Q: The target is the Costars domain-containing protein from Rhizoctonia solani.

Target sequence: MVNTEKEVELLKKEIKRLGEKPPAGQPGIAVVKFGKLVLDERVNNTFEALNNTLRSAKRKGVLTFQGEMLLQGAHNNVDVVLLQDESNEQ

Starting minibinder: SEEELEERKARRIEQLLEVVEGANPDYVELARELREVYRKNRRKRVAEVLEEFRKVLERHDISEDLKEALFISFEFIVSQ

In silico complex, binder last:
């Protein structure tokens, strides 16, 4: 799981880079449309299996999105919401 | 260049199909057929390519929601 943890940390950085602050009263640190994330050239070159990294991060509570799988095109307008920015348990 | 754009389009189709076949073993054959349809028709007009995708989707026993999502995704990628 070492590579998965490293990929999740990279994913947090990309979501912050491409995303925006959520509206007042909404949870999360950053929100990005899946379409913006998946179509970004740096993201495409960084993650071999973006969907696997997204699912792993969701399972860990690091981020959330609706649905089980995100398809570029049909799901471009689905929000990916970053919930945790720090990996520190202290 | 046009060649770079067509190669990017082909890569995105393959990425889409890998997500689909990875989601459920029942979709492996669907993904194979969609791959073959794209390979055979990628030089045709967009409308003709999409009609061939539609024919494959209608032959498979998958939900209408999934058929719609796949068609929208193909249209998005192919039309770029």
């Amino acid at each position: 799981m070492v590579n998965t943890e490293k990929e999740v940390e990279l994913l947090k950085k990309e979501i912050k880079r491409l995303g925006e602050k959520p509206p007042a009263g909404q949870p999360g640190i950053a929100v990005v449309k899946f379409g913006k994330l998946v179509l970004d050239e740096r993201v495409n070159n960084t993650f071999e299996a973006l969907n696997n990294t997204l699912r792993s991060a969701k399972r860990k509570g690091v981020l959330t999105f609706q649905g089980e799988m995100l398809l570029q095109g049909a799901h471009n307008n689905v929000d990916v919401v970053l919930l945790q920015d720090e990996s520190n348990e202290q | 260049s046009e060649e770079e754009l067509e190669e990017r389009k082909a890569r995105r189709i393959e990425q889409l199909l890998e997500v689909v076949e990875g989601a459920n073993p029942d979709y492996v054959e669907l993904a194979r057929e969609l791959r073959e349809v794209y390979r055979k028709n990628r030089r045709k007009r967009v409308a003709e390519v999409l009609e061939e995708f539609r024919k494959v989707l209608e032959r498979h026993d998958i939900s209408e929601d999934l058929k719609e999502a796949l068609f929208i995704s193909f249209e998005f990628i192919v039309s770029q």

A: Every structure and binding effect described here is computed, and none has been measured.

Q: What happens with the binder edits V to L at position 20 and S to P at position 73?

A: Computed binding goes down sharply. V20 only grazes the target's L71, while S73, in helix 4, hydrogen bonds to the backbone of the target's Q72 and A74. The variant has no reliable bound pose. Proline lacks serine's hydroxyl and can distort a helix, but this step cannot separate the two edits.

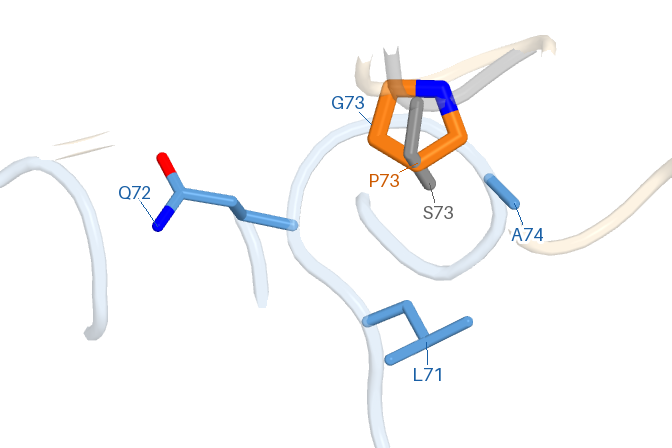
S to P at position 73 beside target L71, Q72, G73 and A74, with the old side chain gray, the new one orange and target residues blue. In every panel, a dashed line is a polar contact in that particular model; the description keeps to bonds found in a majority of the models.

Q: How about R to E at position 11 with I to P at position 77?

A: The modelled interface improves, and both edits enter the baseline. Position 11, in helix 1, has no lasting target contact either way. In a loop, I77 rests against the target's Q72, a contact proline gives up. The binder's F76 also leaves target L39 and G73, but its Y27 now hydrogen bonds to target E68 and lies against E68 and M69. That gain may outweigh the losses, though neither edit can be credited alone.

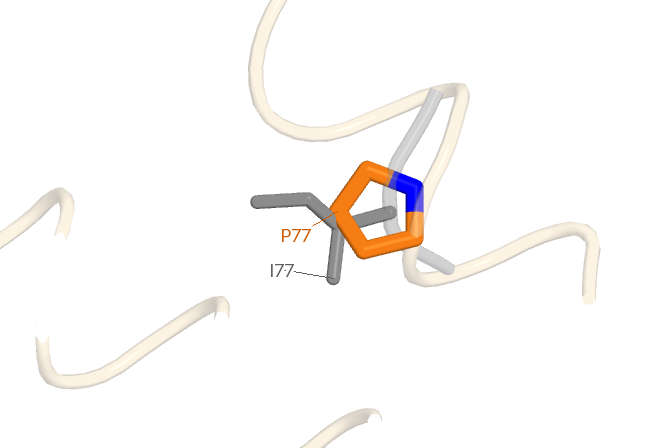
I to P at position 77, with no target residue close enough to draw.

Q: And A to V at position 69?

A: This is a much poorer predicted binder. The binder's A69, in helix 4, just brushes the target's L71, A74 and H75, and with valine no convincing complex forms. There is probably too little room for a branched side chain.

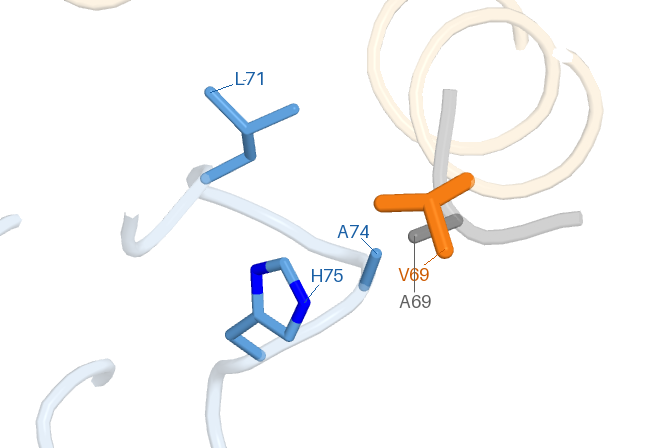
A to V at position 69, with target L71, A74 and H75.

Q: What does I to W at position 72 do?

A: It is computed to be strongly unfavorable. The binder's I72, also in helix 4, sits against the target's A74. Tryptophan leaves the pose uncertain, perhaps because its large ring cannot fit beside that target loop.

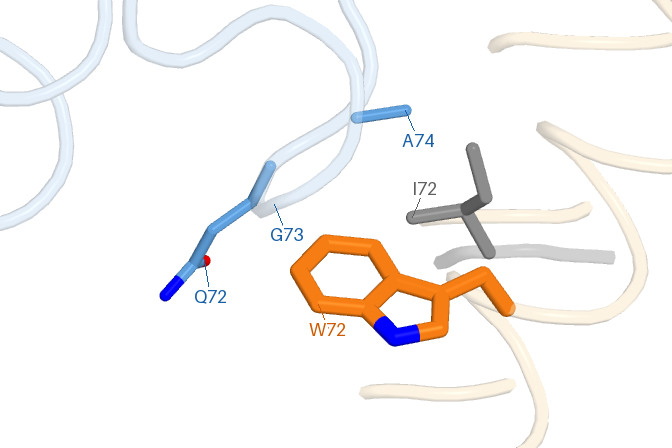
I to W at position 72, with target Q72, G73 and A74.

Q: Next is F to V at position 53.

A: Computed binding goes up, and the baseline takes on V53. Neither residue at this helix 3 position holds a target contact. Elsewhere, the binder's V20 settles against target M69, while its I72 leaves target A74 and its S73 loses both hydrogen bonds to the target's backbone. A smaller side chain may let the helices resettle, but the contacts do not explain the net gain.

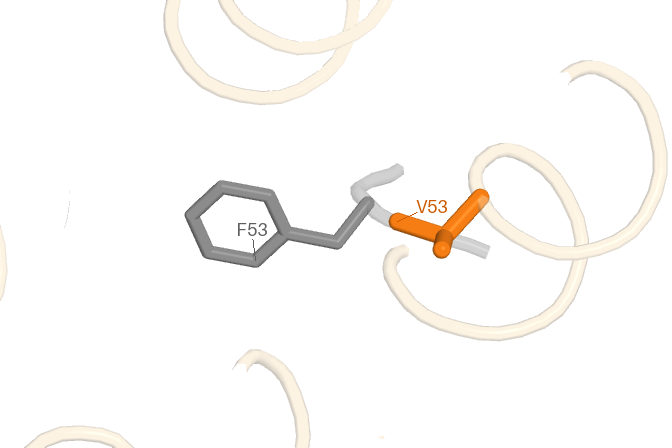
F to V at position 53, with no target residue close enough to draw.

Q: What about N to S at position 24?

A: The result is expected to be a stronger binder and becomes the baseline. In this binder loop, asparagine skims the target's E68, whereas serine skims its N52 and R55. The backbone of binder A23 gains a hydrogen bond to N52, and binder Y27 both hydrogen bonds to R55 and lies against it. Meanwhile, binder V19 eases away from target N51, M69 and L71. The shorter side chain seems to help by letting its neighbors reach the target's polar groups.

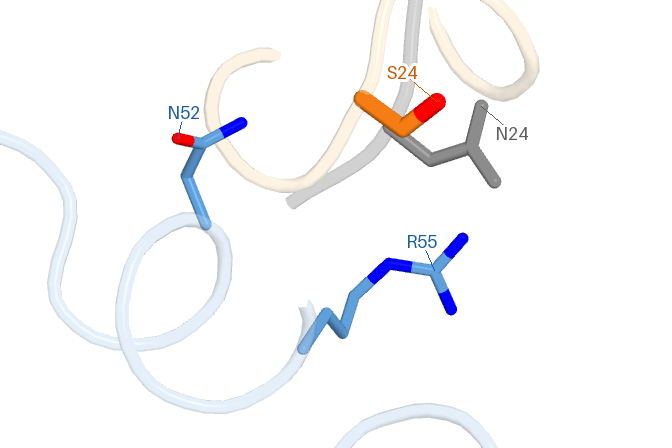
N to S at position 24, with target N52 and R55.

Q: How does L to V at position 30 fare?

A: The modelled interface deteriorates markedly. Neither side chain at this helix 2 position has a stable target contact, yet binder V20 loses its hold on target M69. Leucine may brace the binding face from within the binder.

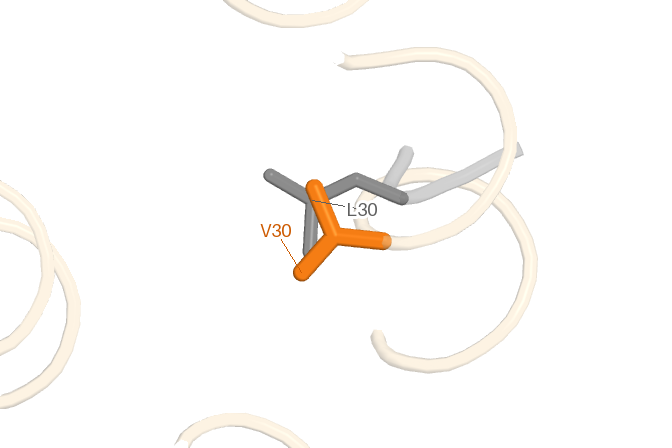
L to V at position 30, with no target residue close enough to draw.

Q: What about V to L at position 20 by itself?

A: Computed binding goes down steeply. In this baseline, V20 in helix 1 nestles against the target's M69, and leucine leaves no dependable pose. It is just as nonpolar, so its extra length is the likely problem. It may have contributed in the first step too.

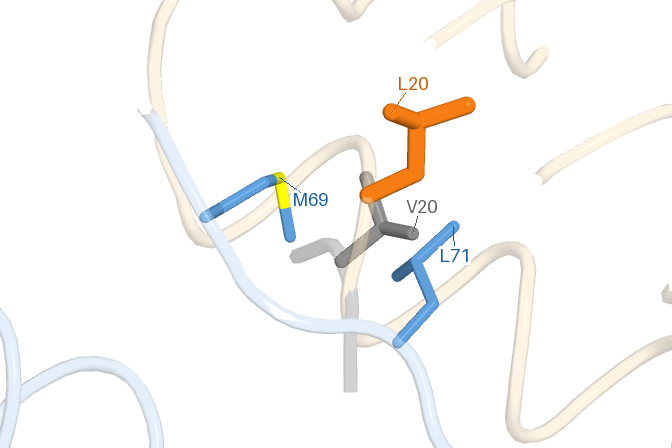
V to L at position 20, with target M69 and L71.

Q: And V to I at position 19?

A: That makes a far poorer predicted binder. V19, in helix 1, is now only lightly in touch with the target's N51 and L71. Isoleucine adds just one carbon, yet the pose becomes unreliable. Crowding is possible, though such faint contacts do not establish it.

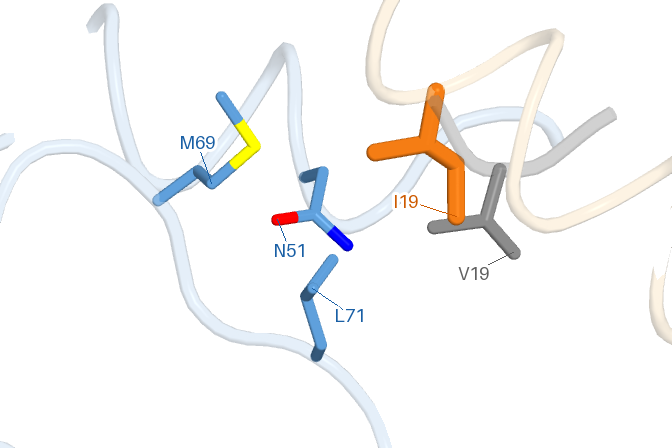
V to I at position 19, with target N51, M69 and L71.

Q: What comes of L to F at position 16 with Q to E at position 80?

A: The pair is computed to be highly unfavorable. L16, in helix 1, presses on the target's L71, and the binder's terminal Q80 rests on target G73. The variant has no clear placement on the target. Either the rigid ring or the added negative charge could be responsible.

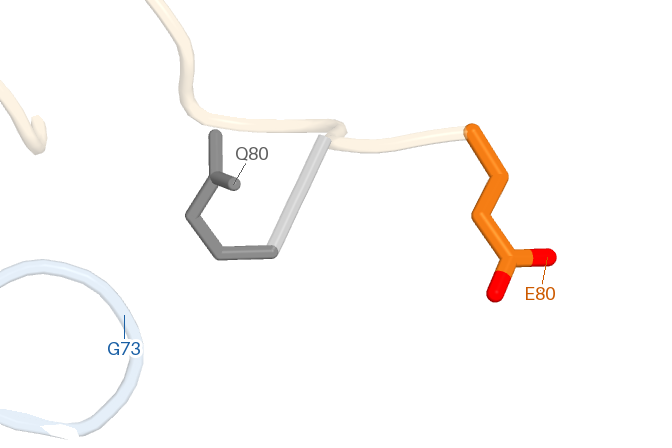
Q to E at position 80, with target G73.

Q: How does L to Y at position 66 turn out?

A: A much weaker binder is expected. L66, in helix 4, fits against the target's E68, M69 and L71, and tyrosine yields no credible pose. A larger, flat side chain with a polar tip probably mismatches this largely nonpolar spot.

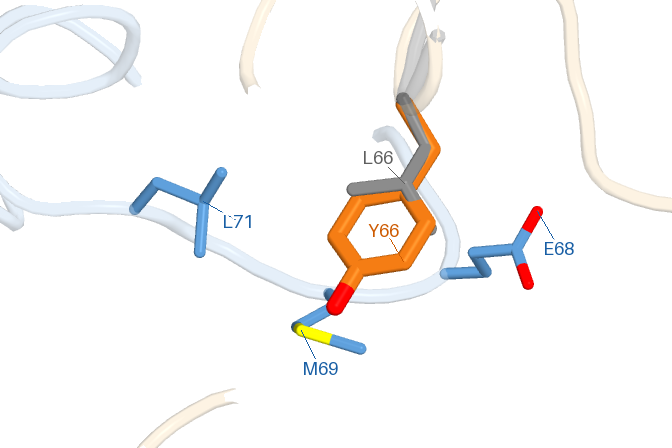
L to Y at position 66, with target E68, M69 and L71.

Q: What is the effect of A to I at position 23?

A: The modelled interface deteriorates severely. A23, in helix 1, touches the target's M69 and hydrogen bonds through its backbone to target N52. With isoleucine the complex is no longer well defined, which suggests that this close approach needs a small residue.

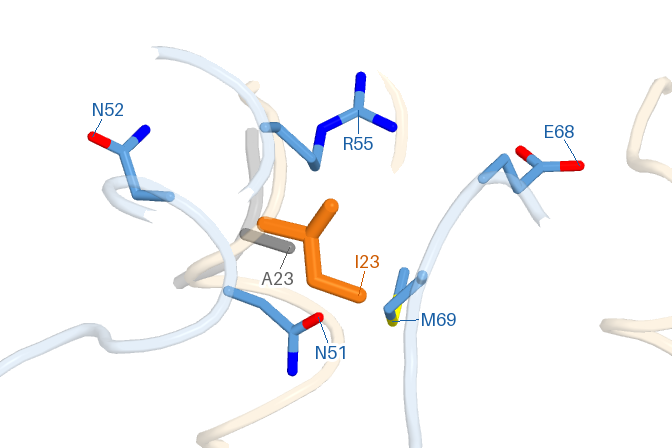
A to I at position 23, with target N51, N52, R55, E68 and M69.

Q: And L to V at position 66?

A: Computed binding goes far down, and no trustworthy pose remains. Valine is nonpolar but may be too short to span the target's E68, M69 and L71 as leucine does. With the tyrosine result, this points to a need for leucine's particular size and shape.

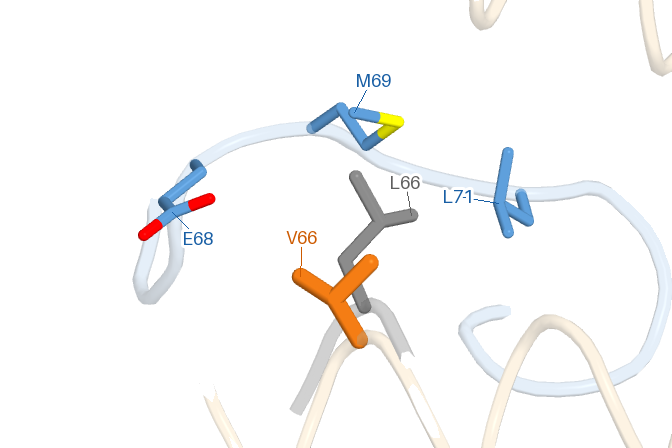
L to V at position 66, with target E68, M69 and L71.

Q: What follows from V to A at position 37?

A: The variant is a considerably poorer predicted binder. V37, in helix 2, has no persistent target contact, yet alanine leaves the pose in doubt. The contacts offer no explanation, though the binder's own packing might loosen.

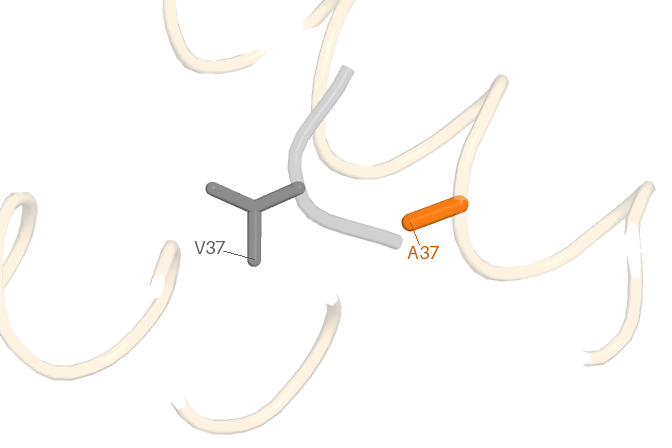
V to A at position 37, with no target residue close enough to draw.

Q: How about E to S at position 18 with V to L at position 78?

A: Together they are computed to be very unfavorable. Neither position, in helix 1 and a loop respectively, keeps a target contact before or after, but the pose moves. Binder V19 regains target N51, M69 and L71, while binder V20 leaves M69. The hydrogen bonds from binder A23 to target N52 and from binder Y27 to target R55 also break. These losses may explain the drop, but which edit causes them is unclear.

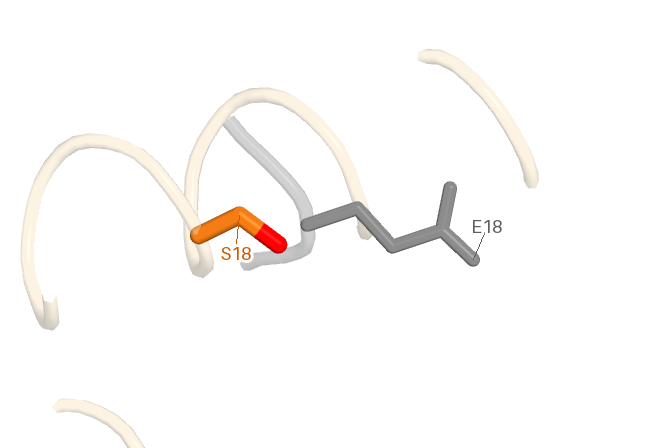
E to S at position 18, with no target residue close enough to draw.

Q: What about L to Y at position 70 with Q to I at position 80?

A: This design is expected to be a far weaker binder. L70, in helix 4, leans on the target's L71, and Q80 meets target G73. No firm pose survives the edits. Tyrosine might spoil the fit between the two leucines, but the edit at position 80 could matter too.

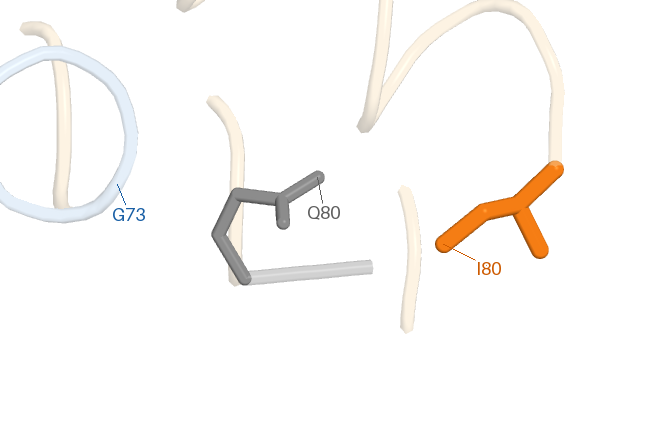
Q to I at position 80, with target G73.

Q: And L to I at position 70?

A: The modelled interface deteriorates greatly. Isoleucine hardly reaches the target's L71, which leucine sits firmly against. Binder V19 picks up target N51 and L71, and the backbone of binder G22 hydrogen bonds to target R55. However, the V20 contact with target M69 goes, as do the A23 bond to N52 and the Y27 bond to R55. The two side chains are the same size, so branching probably matters here.

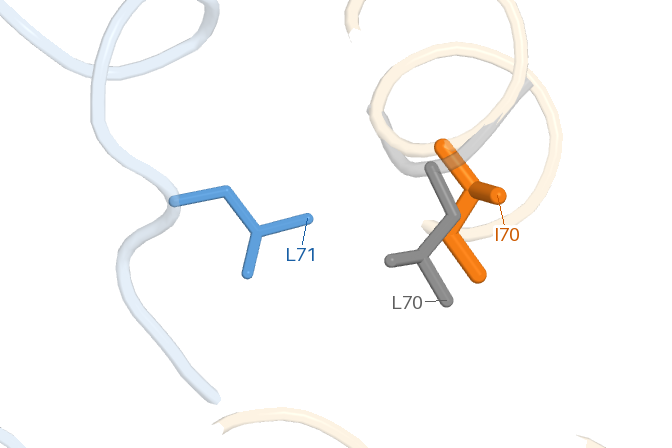
L to I at position 70, with target L71.

Q: Which design comes out best?

A: The standing baseline is a far better predicted binder than the start, with a confidently modelled interface. It carries R to E at position 11, N to S at position 24, F to V at position 53 and I to P at position 77.

Final sequence: SEEELEERKAERIEQLLEVVEGASPDYVELARELREVYRKNRRKRVAEVLEEVRKVLERHDISEDLKEALFISFEFPVSQ

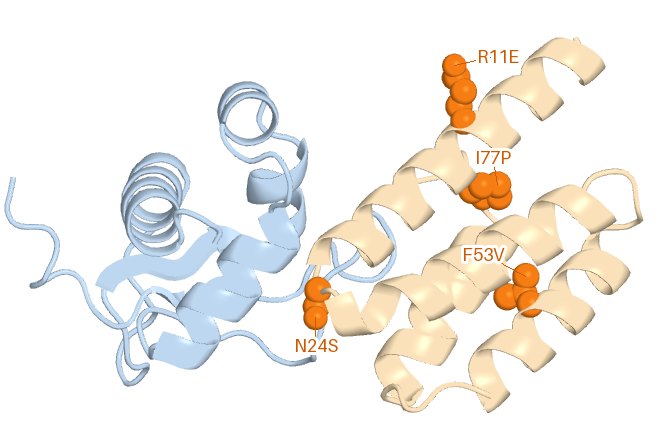
The whole final complex, with the target pale blue, the binder pale orange and side chains that differ from the start as orange spheres.

Q: What does this target want from a binder?

A: The predictions favor closely fitted nonpolar side chains around the target's M69 and L71. The binder's L16, L66 and L70 cover L71, while its V20, A23, Y27 and L66 cover M69. Leucine suits positions 66 and 70, valine suits 19 and 20, and alanine suits 23 and 69.

Polar contacts surround that patch. Binder Y27 hydrogen bonds to target R55 and E68, binder S63 to E68, binder D65 to H75, and the backbone of binder A23 to N52. This suggests keeping hydrogen-bonding side chains at 27, 63 and 65, although no step edits them. A small serine is favored at 24.

The predictions argue against added bulk at binder positions 19, 20, 23, 69 and 72, and against reshaping the leucines at 66 and 70. Away from the interface they favor valine over phenylalanine at 53, but disfavor shrinking L30 or V37.